# Substitutions in a minibinder against a response regulatory domain

An isoleucine stands at the centre of the site, beside a methionine on a helix that also carries a series of glutamates. The target, a response regulatory domain-containing protein from Hyphomicrobiales, thus offers a hydrophobic patch with an acidic border.

Target sequence: MIARRVLILEDSLIIAMEAEEILHEIGVDTVEIASNLEQAIAAINADRYDFALLDVNLGEAMSFGFARLLMERGIPFGFVSGYSNTQDFPPDMQDVPLLVKPFDEMAMQHFLGKLFDDK

Starting minibinder, 77 residues: SNILTLRDIERYVEDAHEMFATFVANYLRRAKGNGVSDEAAGARVRRFRGRFEVWLLEMVAKLFAKRERQIRAAAAQ

That isoleucine is target Ile14. In the starting design, binder Met19, Phe20 and Phe23 of helix 1 and Phe52 of helix 2 cover the patch it forms with Met17, while binder Trp55 rests against target Ser12 and Leu13. Binder Arg30, Arg44 and Arg51 form salt bridges to the glutamates.

All structures and outcomes here come from computation, and none from experiment. Each trial alters the best design so far, called the template, and is compared with it.

## Trial 1: p.Tyr27Ala/p.Arg51Lys/p.Phe52Val

The variant p.Tyr27Ala/p.Arg51Lys/p.Phe52Val is far less likely to bind, by the model. In the template, Tyr27 grazes target Glu21, Arg51 lies against target Met17 and pairs with Glu20, and Phe52 covers target Ile14. The variant cannot be placed reliably. Smaller side chains may leave the patch uncovered, though their individual effects are unresolved.

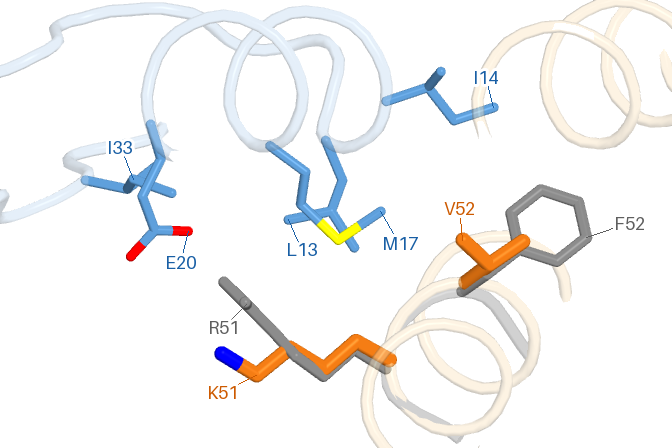
Binder p.Arg51Lys/p.Phe52Val is overlaid on the template pose, with old side chains gray, new ones orange, and target residues including Ile14, Met17 and Glu20 blue. Throughout, dashed lines are the polar contacts of just the one model drawn; the description keeps to bonds found in a majority of the models.

## Trial 2: p.Phe23Tyr/p.Phe52Gln

With p.Phe23Tyr/p.Phe52Gln, the design comes out far behind in the prediction. Both phenylalanines touch target Ile14, and Phe23 also reaches target Met17 and Glu18. No dependable complex emerges once they are replaced, perhaps because a hydroxyl or an amide is costly to bury against nonpolar atoms.

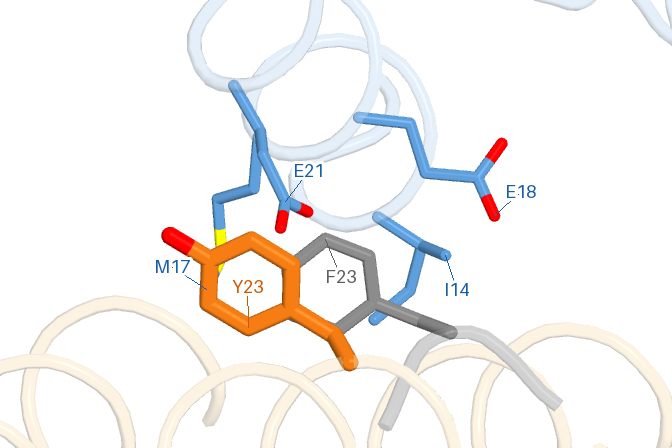
Binder p.Phe23Tyr is shown with target Ile14, Met17, Glu18 and Glu21.

## Trial 3: p.Tyr27Phe

The substitution p.Tyr27Phe is about level with the template by the score and is not kept. Either ring only brushes target Glu21, suggesting that the hydroxyl contributes little. Binder Arg30 loses its packing against target Glu25 at no evident cost.

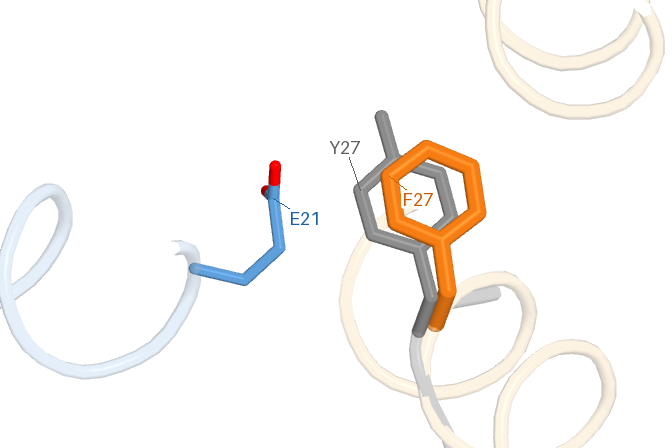
Binder p.Tyr27Phe appears beside target Glu21.

## Trial 4: p.Asn34Arg/p.Met59Gln

By the model, p.Asn34Arg/p.Met59Gln is far more likely to bind, and it becomes the template. On helix 1, Asn34 hardly reaches target Glu25, whereas Arg34 lies against it, and binder Arg30 gains contact with target Ile22. Position 59, on helix 2, has no stable target contact before or after. A long, positive side chain plausibly suits the acidic border, but the trial does not separate the two substitutions.

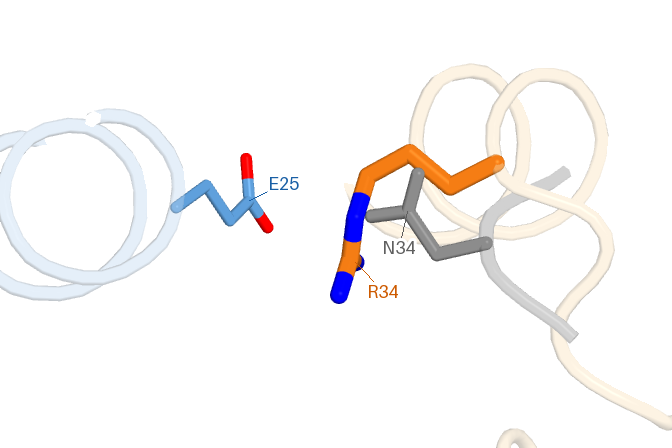
Binder p.Asn34Arg is shown with target Glu25.

## Trial 5: p.Ala16Lys/p.Phe23Ile

The pair p.Ala16Lys/p.Phe23Ile is greatly inferior by the score. Ala16, on helix 1, lightly touches target Ile14 next to binder Phe23, and the variant's placement is uncertain. Lysine may bring charge too near the patch, or the β-branched isoleucine may fail to span it as the ring does.

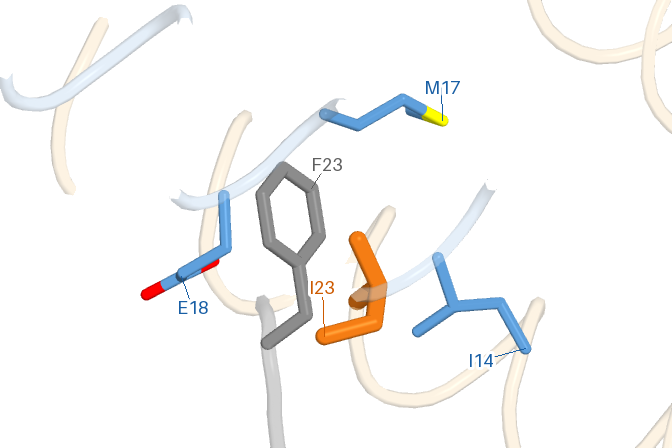
Binder p.Phe23Ile is drawn with target Ile14, Met17 and Glu18.

## Trial 6: p.Arg30Leu/p.Trp55Ile

In the prediction, p.Arg30Leu/p.Trp55Ile comes out about even, so the template stays. Leu30 gives up the arginine's salt bridges to target Glu18 and Glu25, and Ile55 meets target Met17 and Ile33 in place of Leu13.

The binder shifts: its Phe20, Phe48 and Gln59 gain contacts with target Ile14, Met17 and Leu13 respectively, while its Met19 and Arg34 leave target Ile14 and Glu25. The new packing may offset the losses.

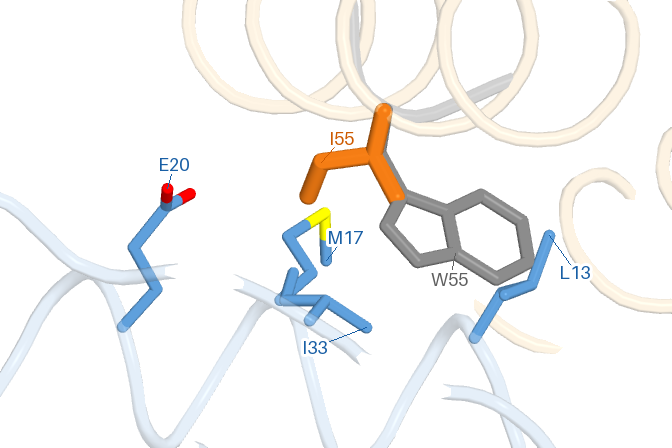
Binder p.Trp55Ile is shown with target Leu13, Met17 and Ile33, the old binder overlaid on the new pose.

## Trial 7: p.Arg44Lys

The substitution p.Arg44Lys is superior by the score and is carried forward. From helix 2, both arginine and lysine form a salt bridge with target Glu21, so the contacts do not explain the preference.

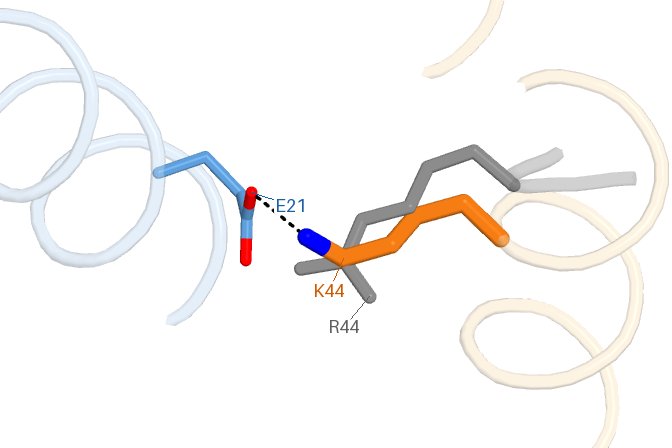
Binder p.Arg44Lys appears beside target Glu21.

## Trial 8: p.Met19Ser/p.Phe23Leu/p.Tyr27Arg

The combination p.Met19Ser/p.Phe23Leu/p.Tyr27Arg falls far behind in the prediction. The template's Met19 covers target Ile14 and Ile15, its Phe23 spans the patch, and its Tyr27 skims target Glu21 and Glu25. The variant has no trustworthy pose, possibly because serine and leucine supply less hydrophobic surface.

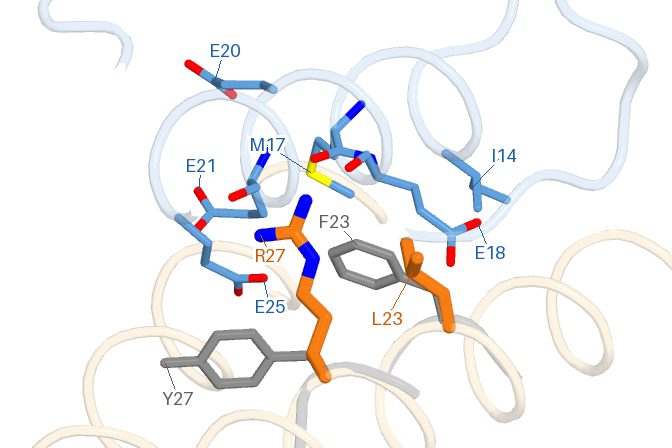
Binder p.Phe23Leu/p.Tyr27Arg is overlaid on the template pose near target Ile14, Met17, Glu21 and Glu25.

## Trial 9: p.Met19Tyr

With p.Met19Tyr, the design is less likely to bind, by the model. Tyrosine touches target Ile14 and Ile15 just as methionine does, leaving the decline unexplained by contacts. A flexible chain may fit these branched residues better than a rigid ring.

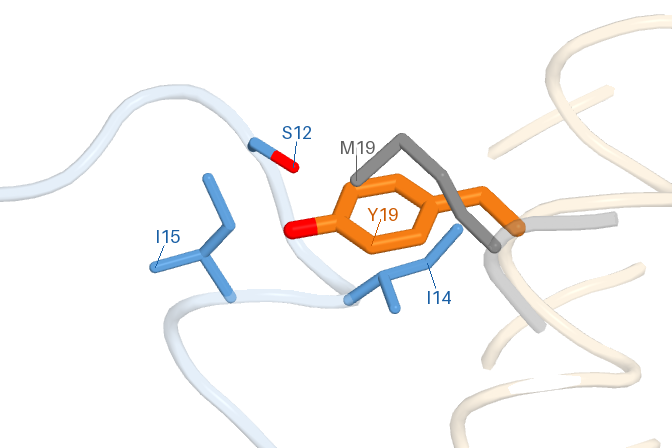
Binder p.Met19Tyr is drawn with target Ser12, Ile14 and Ile15.

## Trial 10: p.Met19Leu/p.Arg34His/p.Trp55Val

By the score, p.Met19Leu/p.Arg34His/p.Trp55Val is far inferior. In the template, Met19 meets target Ile14 and Ile15, Arg34 meets target Glu25, and Trp55 stretches across target Ser12, Leu13 and Ile14. No reliable arrangement is found for the variant, whose shorter side chains may together lack the necessary reach.

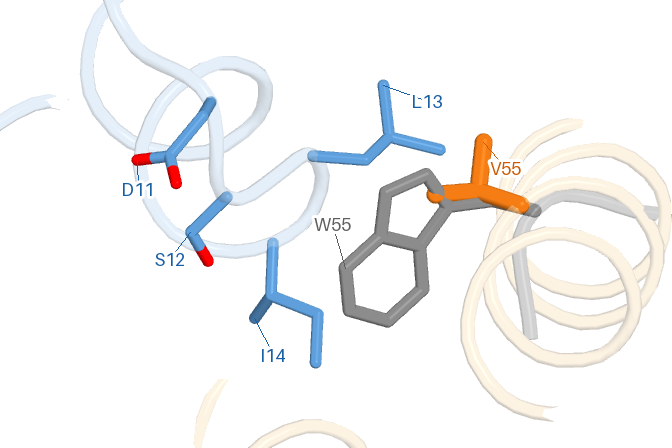
Binder p.Trp55Val is overlaid on the template pose near target Asp11, Ser12, Leu13 and Ile14.

## Trial 11: p.Asn26Tyr/p.Arg30Trp/p.Arg34Asn

The model makes p.Asn26Tyr/p.Arg30Trp/p.Arg34Asn much less likely to bind. Along the template's helix 1, Asn26 hydrogen-bonds to target Glu18, while Arg30 and Arg34 engage target Glu25. The new contacts cannot be assigned, but added bulk and lost positive charge could both suit this acidic stretch poorly.

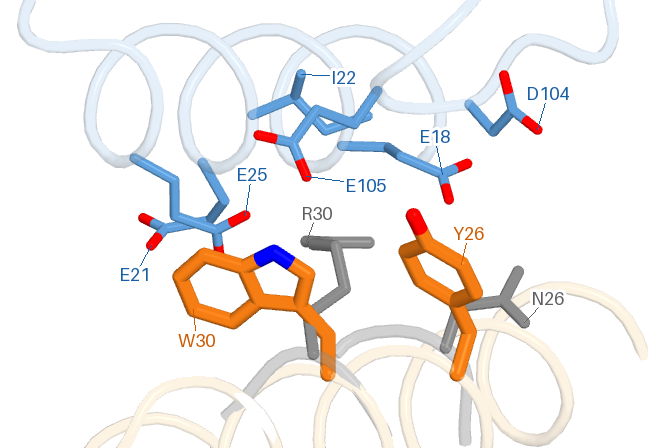
Binder p.Asn26Tyr/p.Arg30Trp is overlaid on the template pose near target Glu18, Ile22 and Glu25.

## Trial 12: p.Phe23Asp/p.Arg30Met/p.Trp55Lys

The variant p.Phe23Asp/p.Arg30Met/p.Trp55Lys comes out a long way behind in the prediction and has no well-defined pose. Charges replace both of the rings concerned, which lie against target Ile14, and methionine cannot keep Arg30's salt bridge to target Glu25. Asp23 might also be repelled by target Glu18.

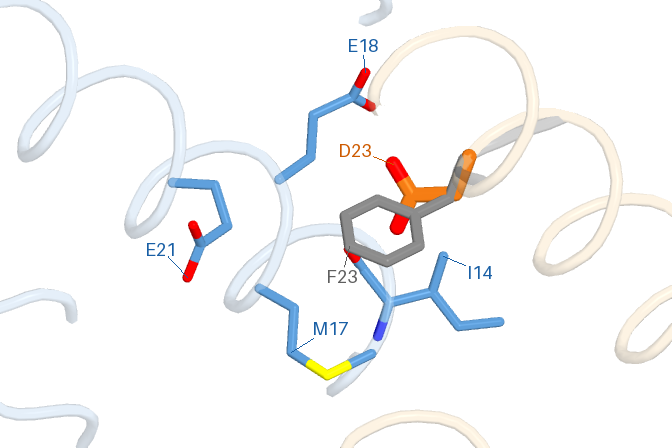
Binder p.Phe23Asp is overlaid on the template pose near target Ile14, Met17 and Glu18.

## Trial 13: p.Ala16Asn/p.Phe23Met/p.Arg47Ile

The variant p.Ala16Asn/p.Phe23Met/p.Arg47Ile comes out ahead in the prediction and becomes the template. Asn16 rests against target Ile14, which alanine only grazes, and Met23 preserves the ring's contacts with target Ile14, Met17 and Glu18. Position 47, on helix 2, has no lasting target contact in either form.

Elsewhere, binder Phe20 gains packing against target Ile14, as do binder Tyr27 and Lys44 against target Glu21, while binder Arg51 loses target Leu13. A pliable methionine may let its neighbours settle closer, but no single substitution can be credited.

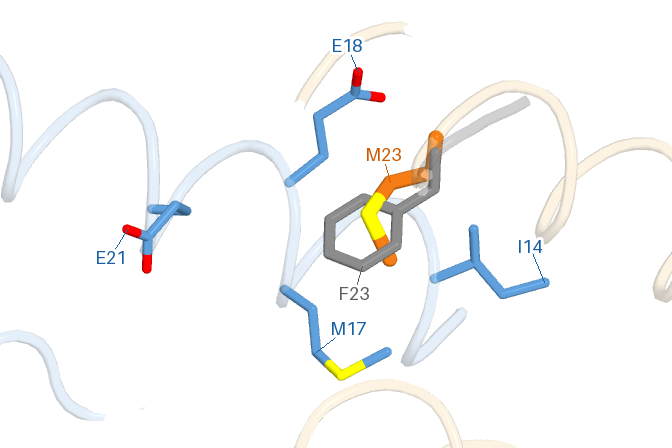
Binder p.Phe23Met is shown with target Ile14, Met17, Glu18 and Glu21.

## Trial 14: p.Arg34Gln

By the model, p.Arg34Gln is about as likely to bind as the template, which is retained. Glutamine keeps the packing against target Glu25 and adds a hydrogen bond to it. Reach and polarity may therefore matter more here than charge.

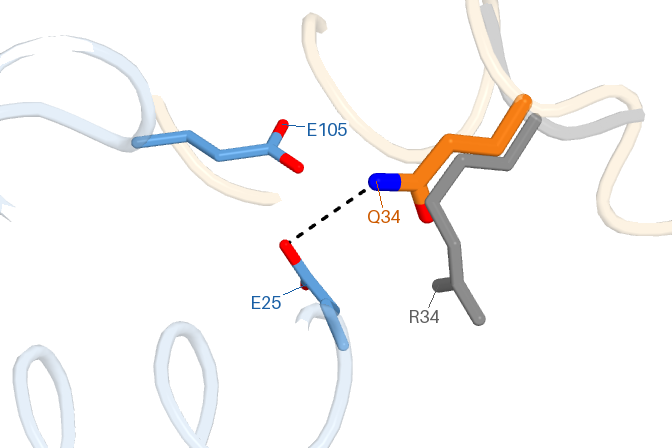
Binder p.Arg34Gln appears with target Glu25 and Glu105.

## Trial 15: p.Arg30His/p.Trp55Met

The pair p.Arg30His/p.Trp55Met proves far inferior by the score. It replaces the arginine against target Ile22 and Glu25 and the tryptophan over target Ser12 to Ile14, and no convincing complex results. Trial 6 alters the same positions without penalty, so compensation may depend on the particular side chains or template.

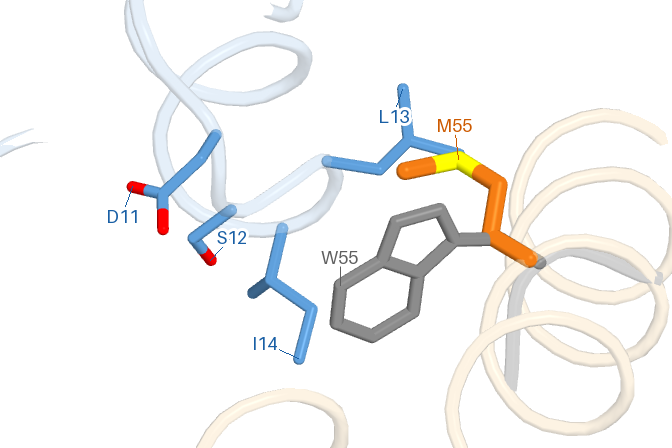
Binder p.Trp55Met is overlaid on the template pose near target Ser12, Leu13 and Ile14.

## Trial 16: p.Phe52Asp/p.Trp55Phe

With p.Phe52Asp/p.Trp55Phe, binding is far less likely, by the model. Both original rings touch target Ile14, and the variant cannot be positioned with confidence. Burying a carboxylate there is a plausible cause, although the smaller ring at position 55 may contribute.

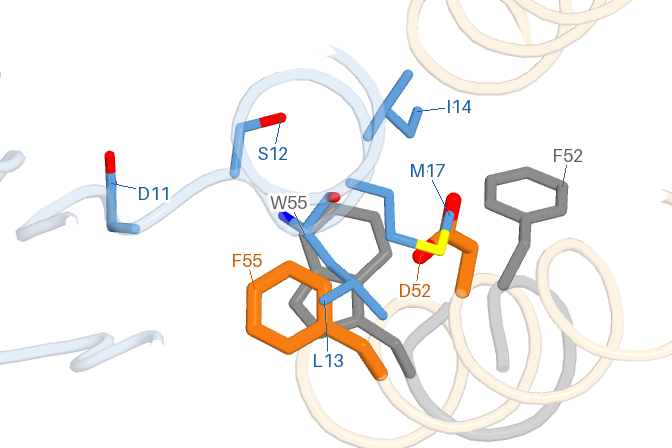
Binder p.Phe52Asp/p.Trp55Phe is overlaid on the template pose near target Leu13, Ile14 and Met17.

## Trial 17: p.Arg30Lys/p.Lys44Glu/p.Phe52Pro

The prediction puts p.Arg30Lys/p.Lys44Glu/p.Phe52Pro far behind, in a different pose. Binder position 30 moves from target Ile22 and Glu25 to Met17 and Glu21. Position 44 leaves target Glu21 for Leu13 and Ile14, hydrogen-bonding to the Leu13 backbone, and Pro52 loses contact with the target. Charge repulsion at position 44 and distortion of helix 2 by proline could each disfavour the original arrangement.

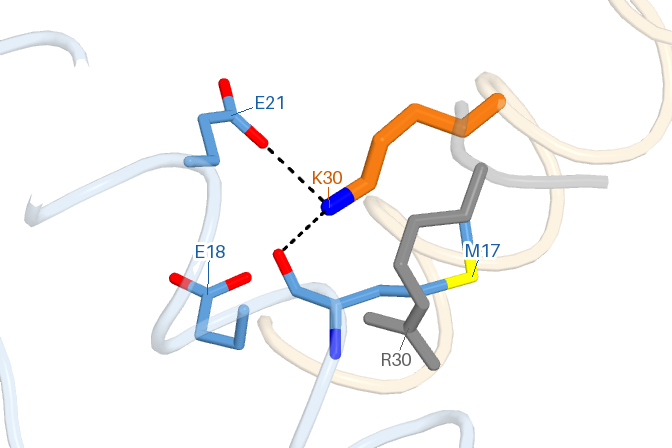
Binder p.Arg30Lys is shown with target Met17, Glu18 and Glu21, the old binder overlaid on the new pose.

## Trial 18: p.Lys44Leu

The substitution p.Lys44Leu is far inferior by the score. Lysine both lies against target Glu21 and pairs with its charge, whereas the leucine variant finds no secure placement. Since arginine also supports this interface, the salt bridge is probably what matters.

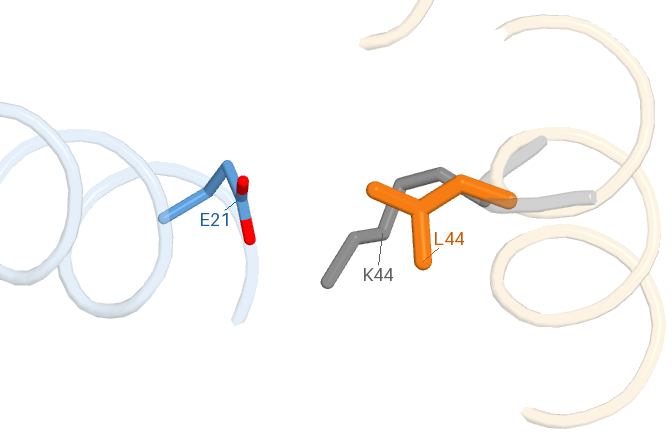
Binder p.Lys44Leu is overlaid on the template pose beside target Glu21.

## The final design and what the target favours

The best design is that of trial 13, carrying p.Ala16Asn/p.Phe23Met/p.Asn34Arg/p.Arg44Lys/p.Arg47Ile/p.Met59Gln. It comes out far ahead of the start in the prediction, with a confidently modelled interface.

Final sequence: SNILTLRDIERYVEDNHEMFATMVANYLRRAKGRGVSDEAAGAKVRIFRGRFEVWLLEQVAKLFAKRERQIRAAAAQ

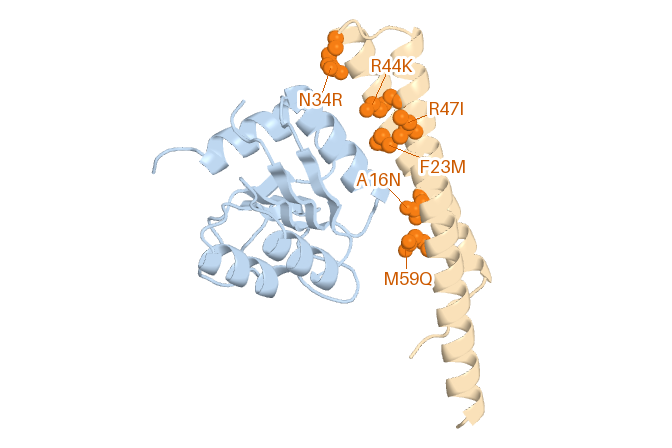
The whole final complex shows the target in pale blue and the binder in pale orange, with side chains that differ from the start as orange spheres.

The predictions favour hydrophobic cover around target Ile14 and Met17, supplied by binder Met19, Phe20, Met23, Phe52 and Trp55, with Asn16 alongside. Methionine is preferred to tyrosine at position 19, and position 23 accepts methionine or phenylalanine. Every variant lacking Phe52 fares much worse, though each has other substitutions too.

At the acidic border, they favour a positive residue at binder position 44, preferably lysine, facing target Glu21, with Phe48 and either tyrosine or phenylalanine at position 27 nearby. Binder Asn26, Arg51 and Arg30 partner target Glu18, Glu20 and Glu25 respectively, and position 34 suits a long polar side chain, arginine or glutamine.

The changes to avoid, by the model, are loss of the positive charge at position 44 and, on the weaker evidence of combined substitutions, polar, charged or branched aliphatic residues at positions 23 and 52, or proline at 52. Replacing Arg30 and Trp55 together is at best neutral, and then only with a shifted pose.